# A helical minibinder against a bacterial glutaredoxin family protein

The surface covered by this binder ran across a short helix, a strand and the adjoining loops of a bacterial glutaredoxin family protein. It offered neighbouring phenylalanines, exposed backbone and a rim of charged side chains. All structures and binding effects described here came from computation, and none was measured.

Target sequence: MKSKVTIYSRHGCHLCDVMKDQVVQIQSDLQFTIEIIYIDKNIELEEKYGEQVPVIMIDGDIHDFFKLNETRFRKALTS

Starting binder, 73 residues: QSRREAHLEVLRKMLTVLDRLEKIASPSTREFIRRVKRVVRKVMRGSENMSEQVNALKDQLMDIMKEVKRALQ

Modelled complex:
């Protein structure tokens, strides 16, 4: 089973765009699925993650936020 | 429980370290540190995923420490 990578994002968020682009580039080398969840117009998600977006999860566990450390991310996906 | 108290102690220590790093960091890194501190305080107020949040915050702190050290050298 390959890993599922989830990014909580917001429209108009520059750090979110950078992280999404970074993850797509890494996907050329490693097999995983990507799910993007926008927190816009969702009160519960805004309360949970609004001060923390972008938040990246691997298989439902919080992995990183704001900026993605690529070395750490690749290590988590290959372990 | 005592596990929650242990996490809170770690988070308080993170704030102390972040306060020190903020004083010597570049302007852009200082602003990033302030955002991370807001996340630390939010997790301290309550988080369903406290253990995962603490682990992610430890990693962020290590990255910040490396960035500040690099900028000084």
């Amino acid at each position: 089973m390959k890993s599922k990578v989830t990014i909580y994002s917001r429209h108009g968020c520059h750090l979110c765009d950078v992280m999404k682009d970074q993850v797509v580039q890494i996907q050329s080398d490693l097999q995983f699925t990507i799910e993007i969840i926008y927190i816009d117009k969702n009160i519960e998600l805004e309360e949970k993650y609004g001060e923390q977006v972008p938040v990246i999860m691997i298989d439902g566990d919080i992995h990183d936020f704001f900026k993605l450390n690529e070395t750490r991310f690749r290590k988590a996906l290959t372990s | 429980q005592s596990r929650r108290e242990a996490h809170l102690e770690v988070l308080r220590k993170m704030l102390t370290v972040l306060d020190r790093l903020e004083k010597i960091a570049s302007p852009s890194t200082r602003e990033f540190i302030r955002r991370v501190k807001r996340v630390v305080r939010k997790v301290m107020r309550g988080s369903e995923n406290m253990s995962e949040q603490v682990n992610a915050l430890k990693d962020q702190l290590m990255d910040i420490m490396k960035e500040v050290k690099r900028a000084l050298q």

The binder faced the target with its second and third helices and the loop between them. At each step, a script made one mutation in the best design so far, the incumbent, and the result was compared with that design.

## 1. V39A

Binder V39, in the second helix, rested against target Q52, F65 and F66. Shortening it to alanine was predicted to destabilize the complex. A39 reached only F66, and although contacts rearranged elsewhere, the missing methyl groups probably left this spot underfilled. The starting design remained the incumbent.

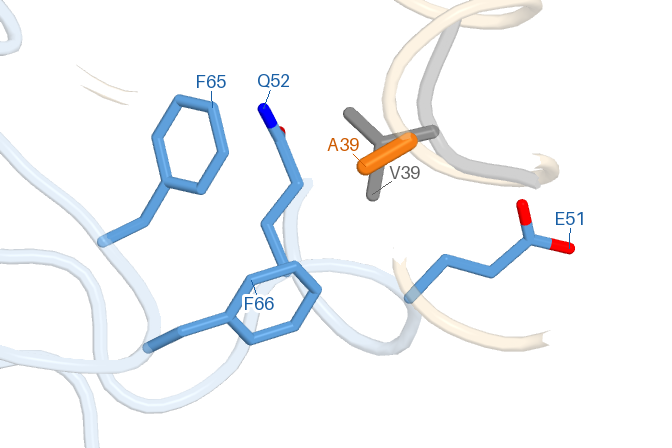
V39A beside target E51, Q52, F65 and F66, with the old side chain in gray, the new one in orange and target residues in blue. These views use one predicted model apiece and draw its polar contacts as dashes; the text counts only contacts that most of the models share.

## 2. A56Q

In the binder's third helix, A56 lay against target F65. With glutamine there, the modelled interaction got much weaker. Q56 added contact with target D64 and a hydrogen bond to the F65 backbone, while binder F32 lost target K67. The longer side chain may have crowded a close approach, at a cost the hydrogen bond could not repay.

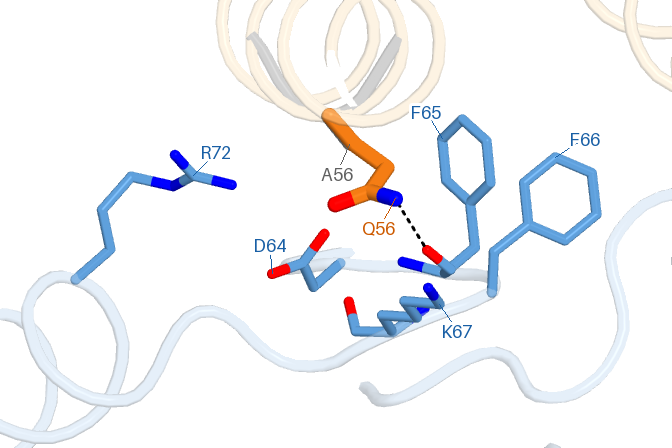
A56Q in an overlay of the two binders, near target D64, F65, F66, K67 and R72.

## 3. D59E

Binder D59, also in the third helix, formed a salt bridge with target R72. Glutamate keeps the charge and adds a methylene, yet it was predicted to be strongly deleterious. E59 retained the same bridge, so the contacts did not explain the loss.

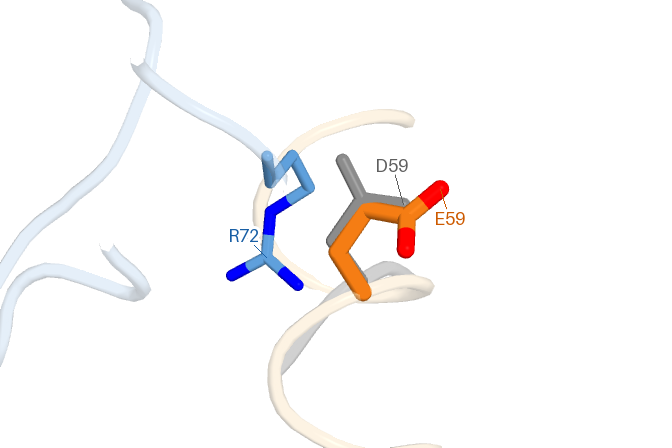
D59E and target R72.

## 4. K58T

Next door, binder K58 had no lasting contact with the target. Threonine here was predicted to stabilize the complex, and K58T joined the incumbent.

T58 made no lasting contact either, but the binder settled differently. Its R35 gained hydrogen bonds to the backbone of target E51 and V53, and its V39 reached E51. Binder F32 lost target K67, and binder K42 let go of the target E47 backbone. The benefit was presumably indirect, though the R35 bonds were no guarantee of one, having also appeared with A56Q.

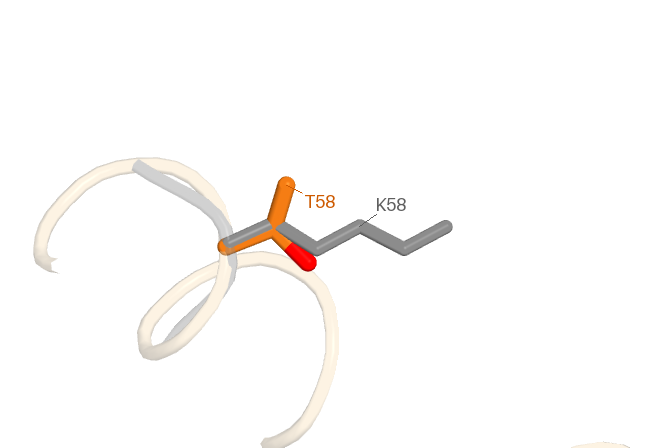
K58T in an overlay of the two binders, with no target residue near enough to draw.

## 5. Q53F

Early in the third helix, binder Q53 hydrogen-bonded to target Q52 and leaned on I62 and F65. Phenylalanine was predicted to destabilize the complex severely. The ring touched target Y49, Q52 and I62, but the hydrogen bond and the F65 contact were gone. The binder also moved, and its R35 lost its hold on the target backbone. Extra hydrophobic surface seemed a poor substitute for the amide.

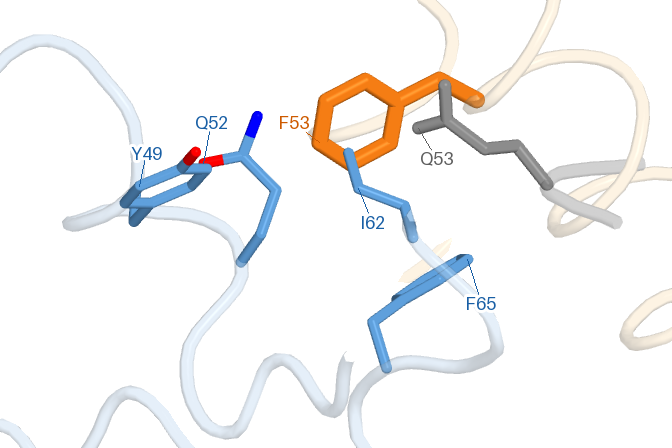
Q53F among target Y49, Q52, I62 and F65.

## 6. F32G

Binder F32, in the second helix, met target F66 ring to ring. Glycine made the modelled interaction far weaker, and the binder could no longer be placed reliably. Removing the ring likely sacrificed useful hydrophobic contact, and glycine may also have loosened the helix.

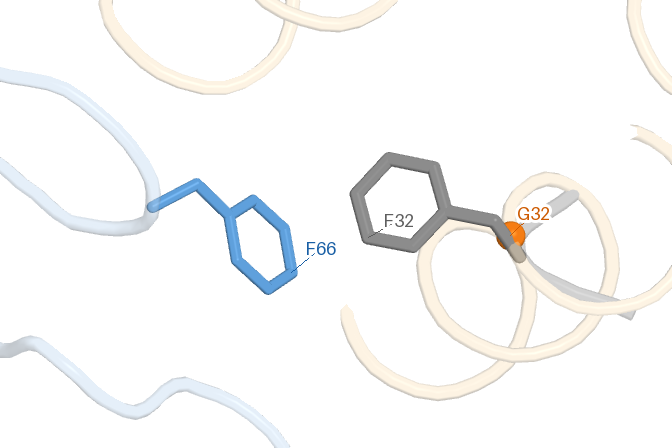
F32G superimposed on the earlier complex, beside target F66.

## 7. R35W

One turn along, binder R35 lay against target E51 and hydrogen-bonded to the backbone of E51 and V53. Tryptophan was predicted to be highly deleterious, leaving the binding geometry uncertain. A rigid indole probably could not match the way arginine reaches out and donates hydrogen bonds to backbone carbonyls.

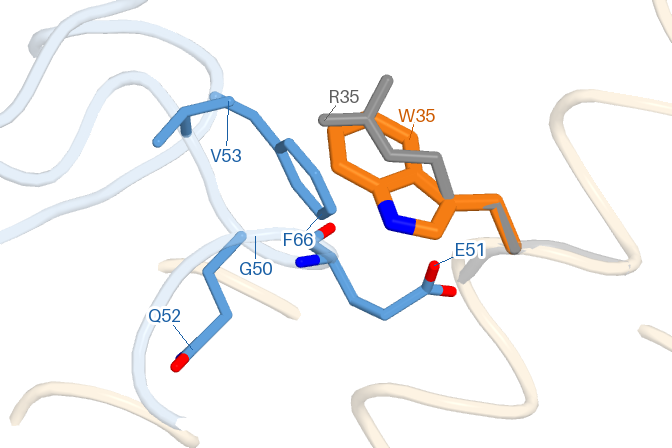
R35W superimposed on the earlier complex, near target G50, E51, Q52, V53 and F66.

## 8. N49Y

In the binder's connecting loop, N49 only grazed target D61 and I62. The modelled interaction got weaker with tyrosine. Y49 made fuller contact with both residues, so contact alone did not account for the result. Asparagine may have suited the loop's shape better.

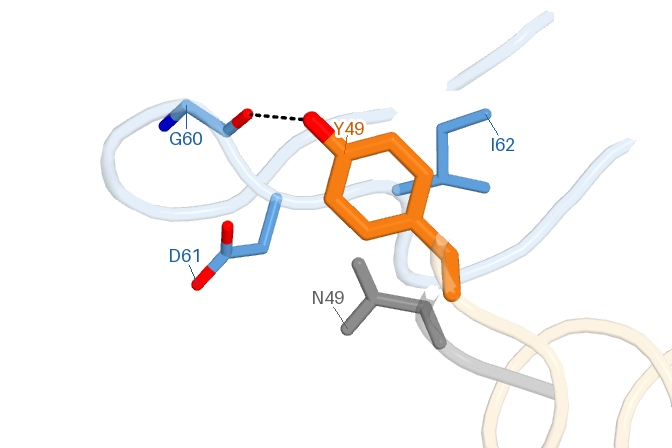
N49Y next to target G60, D61 and I62.

## 9. V39M

In the incumbent, binder V39 was nestled among target E51, Q52 and F65. Methionine was predicted to destabilize the complex greatly, and no dependable binding arrangement emerged. Although hydrophobic, it was perhaps too long for a space that alanine had seemed too small to fill.

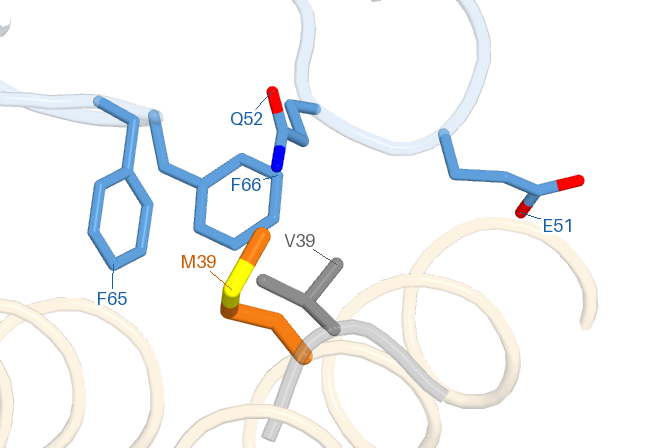
V39M with target E51, Q52, F65 and F66.

## 10. V39H

This step put histidine in place of the same valine, against target E51, Q52 and F65. It was predicted to be strongly deleterious, and the binder's placement was unresolved. Together, the substitutions at this position suggested a site fitted to a compact, branched, nonpolar side chain.

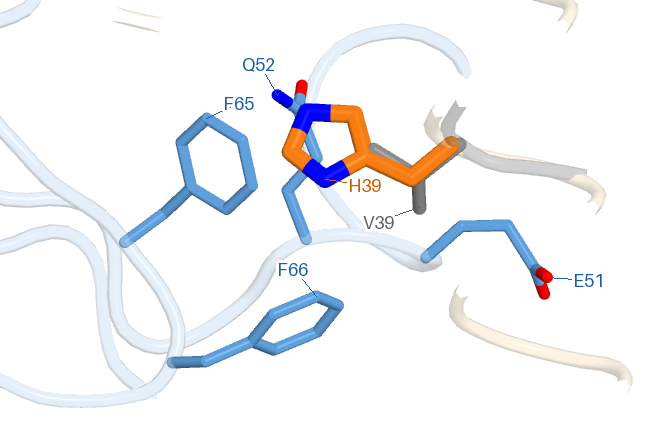
V39H superimposed on the earlier complex, near target E51, Q52, F65 and F66.

## 11. A56Y

Binder A56 by now touched target D64 as well as F65. With tyrosine, the modelled interaction became much weaker, and the model offered no trustworthy docking. Glutamine and tyrosine differ in chemistry but both outsize alanine, which pointed to lack of room as the shared problem.

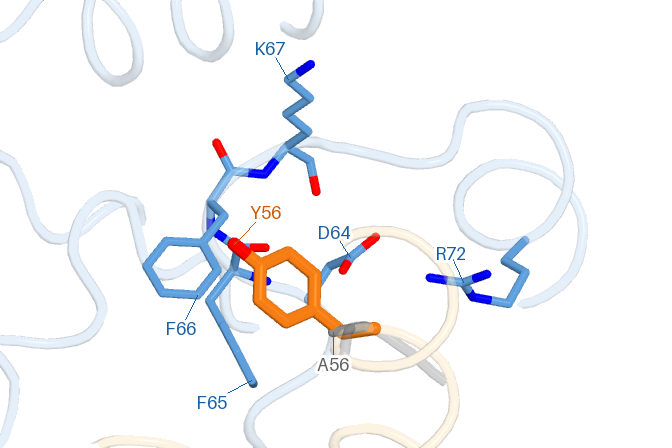
A56Y superimposed on the earlier complex, near target D64, F65, F66, K67 and R72.

## 12. Q53K

Lysine replaced binder Q53, the residue that bonded to target Q52 and lay along I62 and F65. A large destabilization of the complex was predicted. K53 kept both hydrophobic contacts, and binder F32 gained target L15, but the hydrogen bond to Q52 disappeared. Phenylalanine had lost it too, suggesting that this pairing of amides mattered.

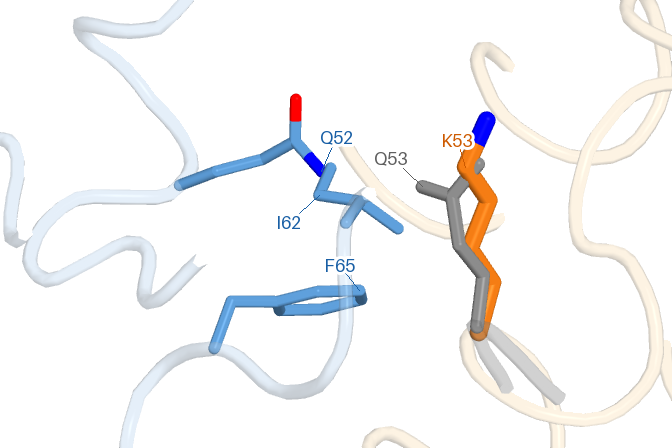
Q53K beside target Q52, I62 and F65.

## 13. K42L

Late in the second helix, binder K42 hydrogen-bonded to target Q52 and the backbone of K48. Leucine was predicted to be very deleterious. It still touched Q52, but its side chain could form neither bond. A new hydrogen bond from binder N49 to the target I62 backbone apparently did not compensate.

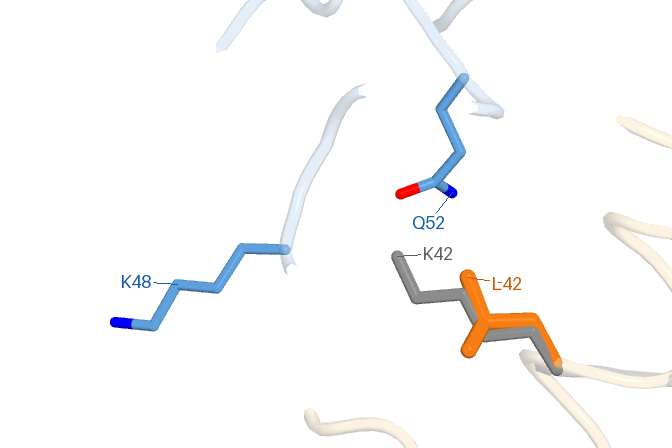
K42L with target K48 and Q52.

## 14. F32K

Binder F32, the partner of target F66, was changed to lysine. The modelled interaction weakened sharply, with no well-defined position for the binder. Since lysine is comfortable in helices, loss of the ring was a likelier common explanation for this and the glycine result than helix disruption.

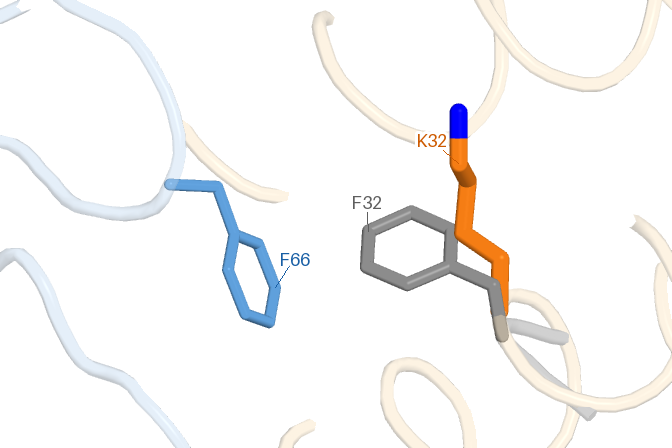
F32K superimposed on the earlier complex, beside target F66.

## 15. N49V

Valine took the place of binder N49, with its light touch on target D61 and I62. This was predicted to destabilize the complex substantially. V49 had no persistent target contact, and binder K42 and Q53 both lost their hydrogen bonds to target Q52. As with tyrosine, the loop may have missed asparagine's conformational preferences, here with consequences for the flanking helices.

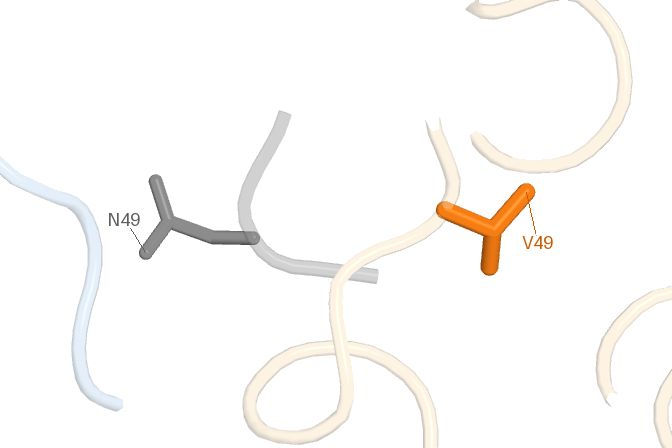
N49V in an overlay of the two binders, with no target residue close enough to show.

## 16. Q60A

Binder Q60, in the third helix, sat against target F66 in the incumbent. Alanine was predicted to be beneficial, and the mutation was kept. A60 preserved that contact, while binder D59 lost a hydrogen bond to target N69. The contacts gave no clear reason for the gain, but a small, helix-favouring residue may have fitted beside the ring more easily.

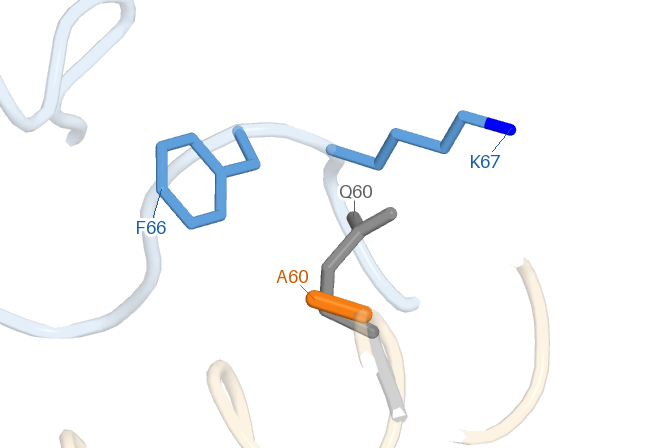
Q60A near target F66 and K67.

## The resulting design and what the target wants

The best design was K58T+Q60A. Its complex was predicted to be far more stable than the starting one, and its interface was modelled with confidence.

Final sequence: QSRREAHLEVLRKMLTVLDRLEKIASPSTREFIRRVKRVVRKVMRGSENMSEQVNALTDALMDIMKEVKRALQ

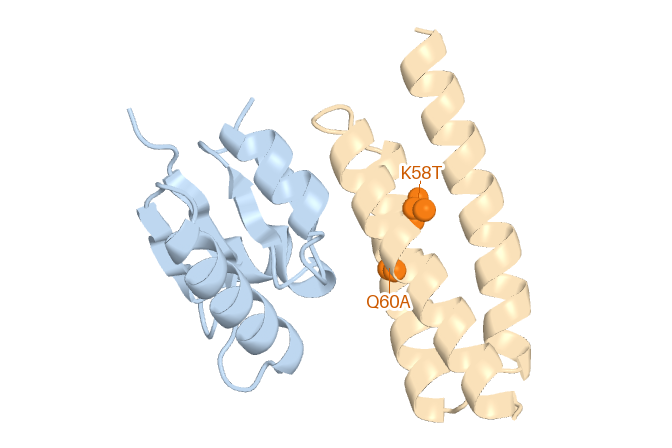
The whole final complex, with the target in pale blue, the binder in pale orange and the side chains at K58T+Q60A as orange spheres.

The predictions favored a close hydrophobic fit around target F65 and F66. On the binder, that meant an aromatic ring at 32, valine at 39 and small residues at 56 and 60. Binder V36 and L57 completed this patch but were never varied.

Around it, the predictions favored specific polar partners: binder R35 for the backbone of target E51 and V53, K42 for target Q52 and the K48 backbone, and Q53 for target Q52. Aspartate was preferred to glutamate at binder position 59, opposite target R72. Binder R38 and D63 also formed salt bridges, with target E51 and K67 respectively, though neither was tested. Positions with little or no contact counted too, with asparagine preferred at binder 49 and threonine at 58.

The changes to avoid, by these predictions, were enlarging binder position 56, resizing 39, removing the ring at 32, and trading the hydrogen-bonding side chains for hydrophobic bulk, even where that added a contact.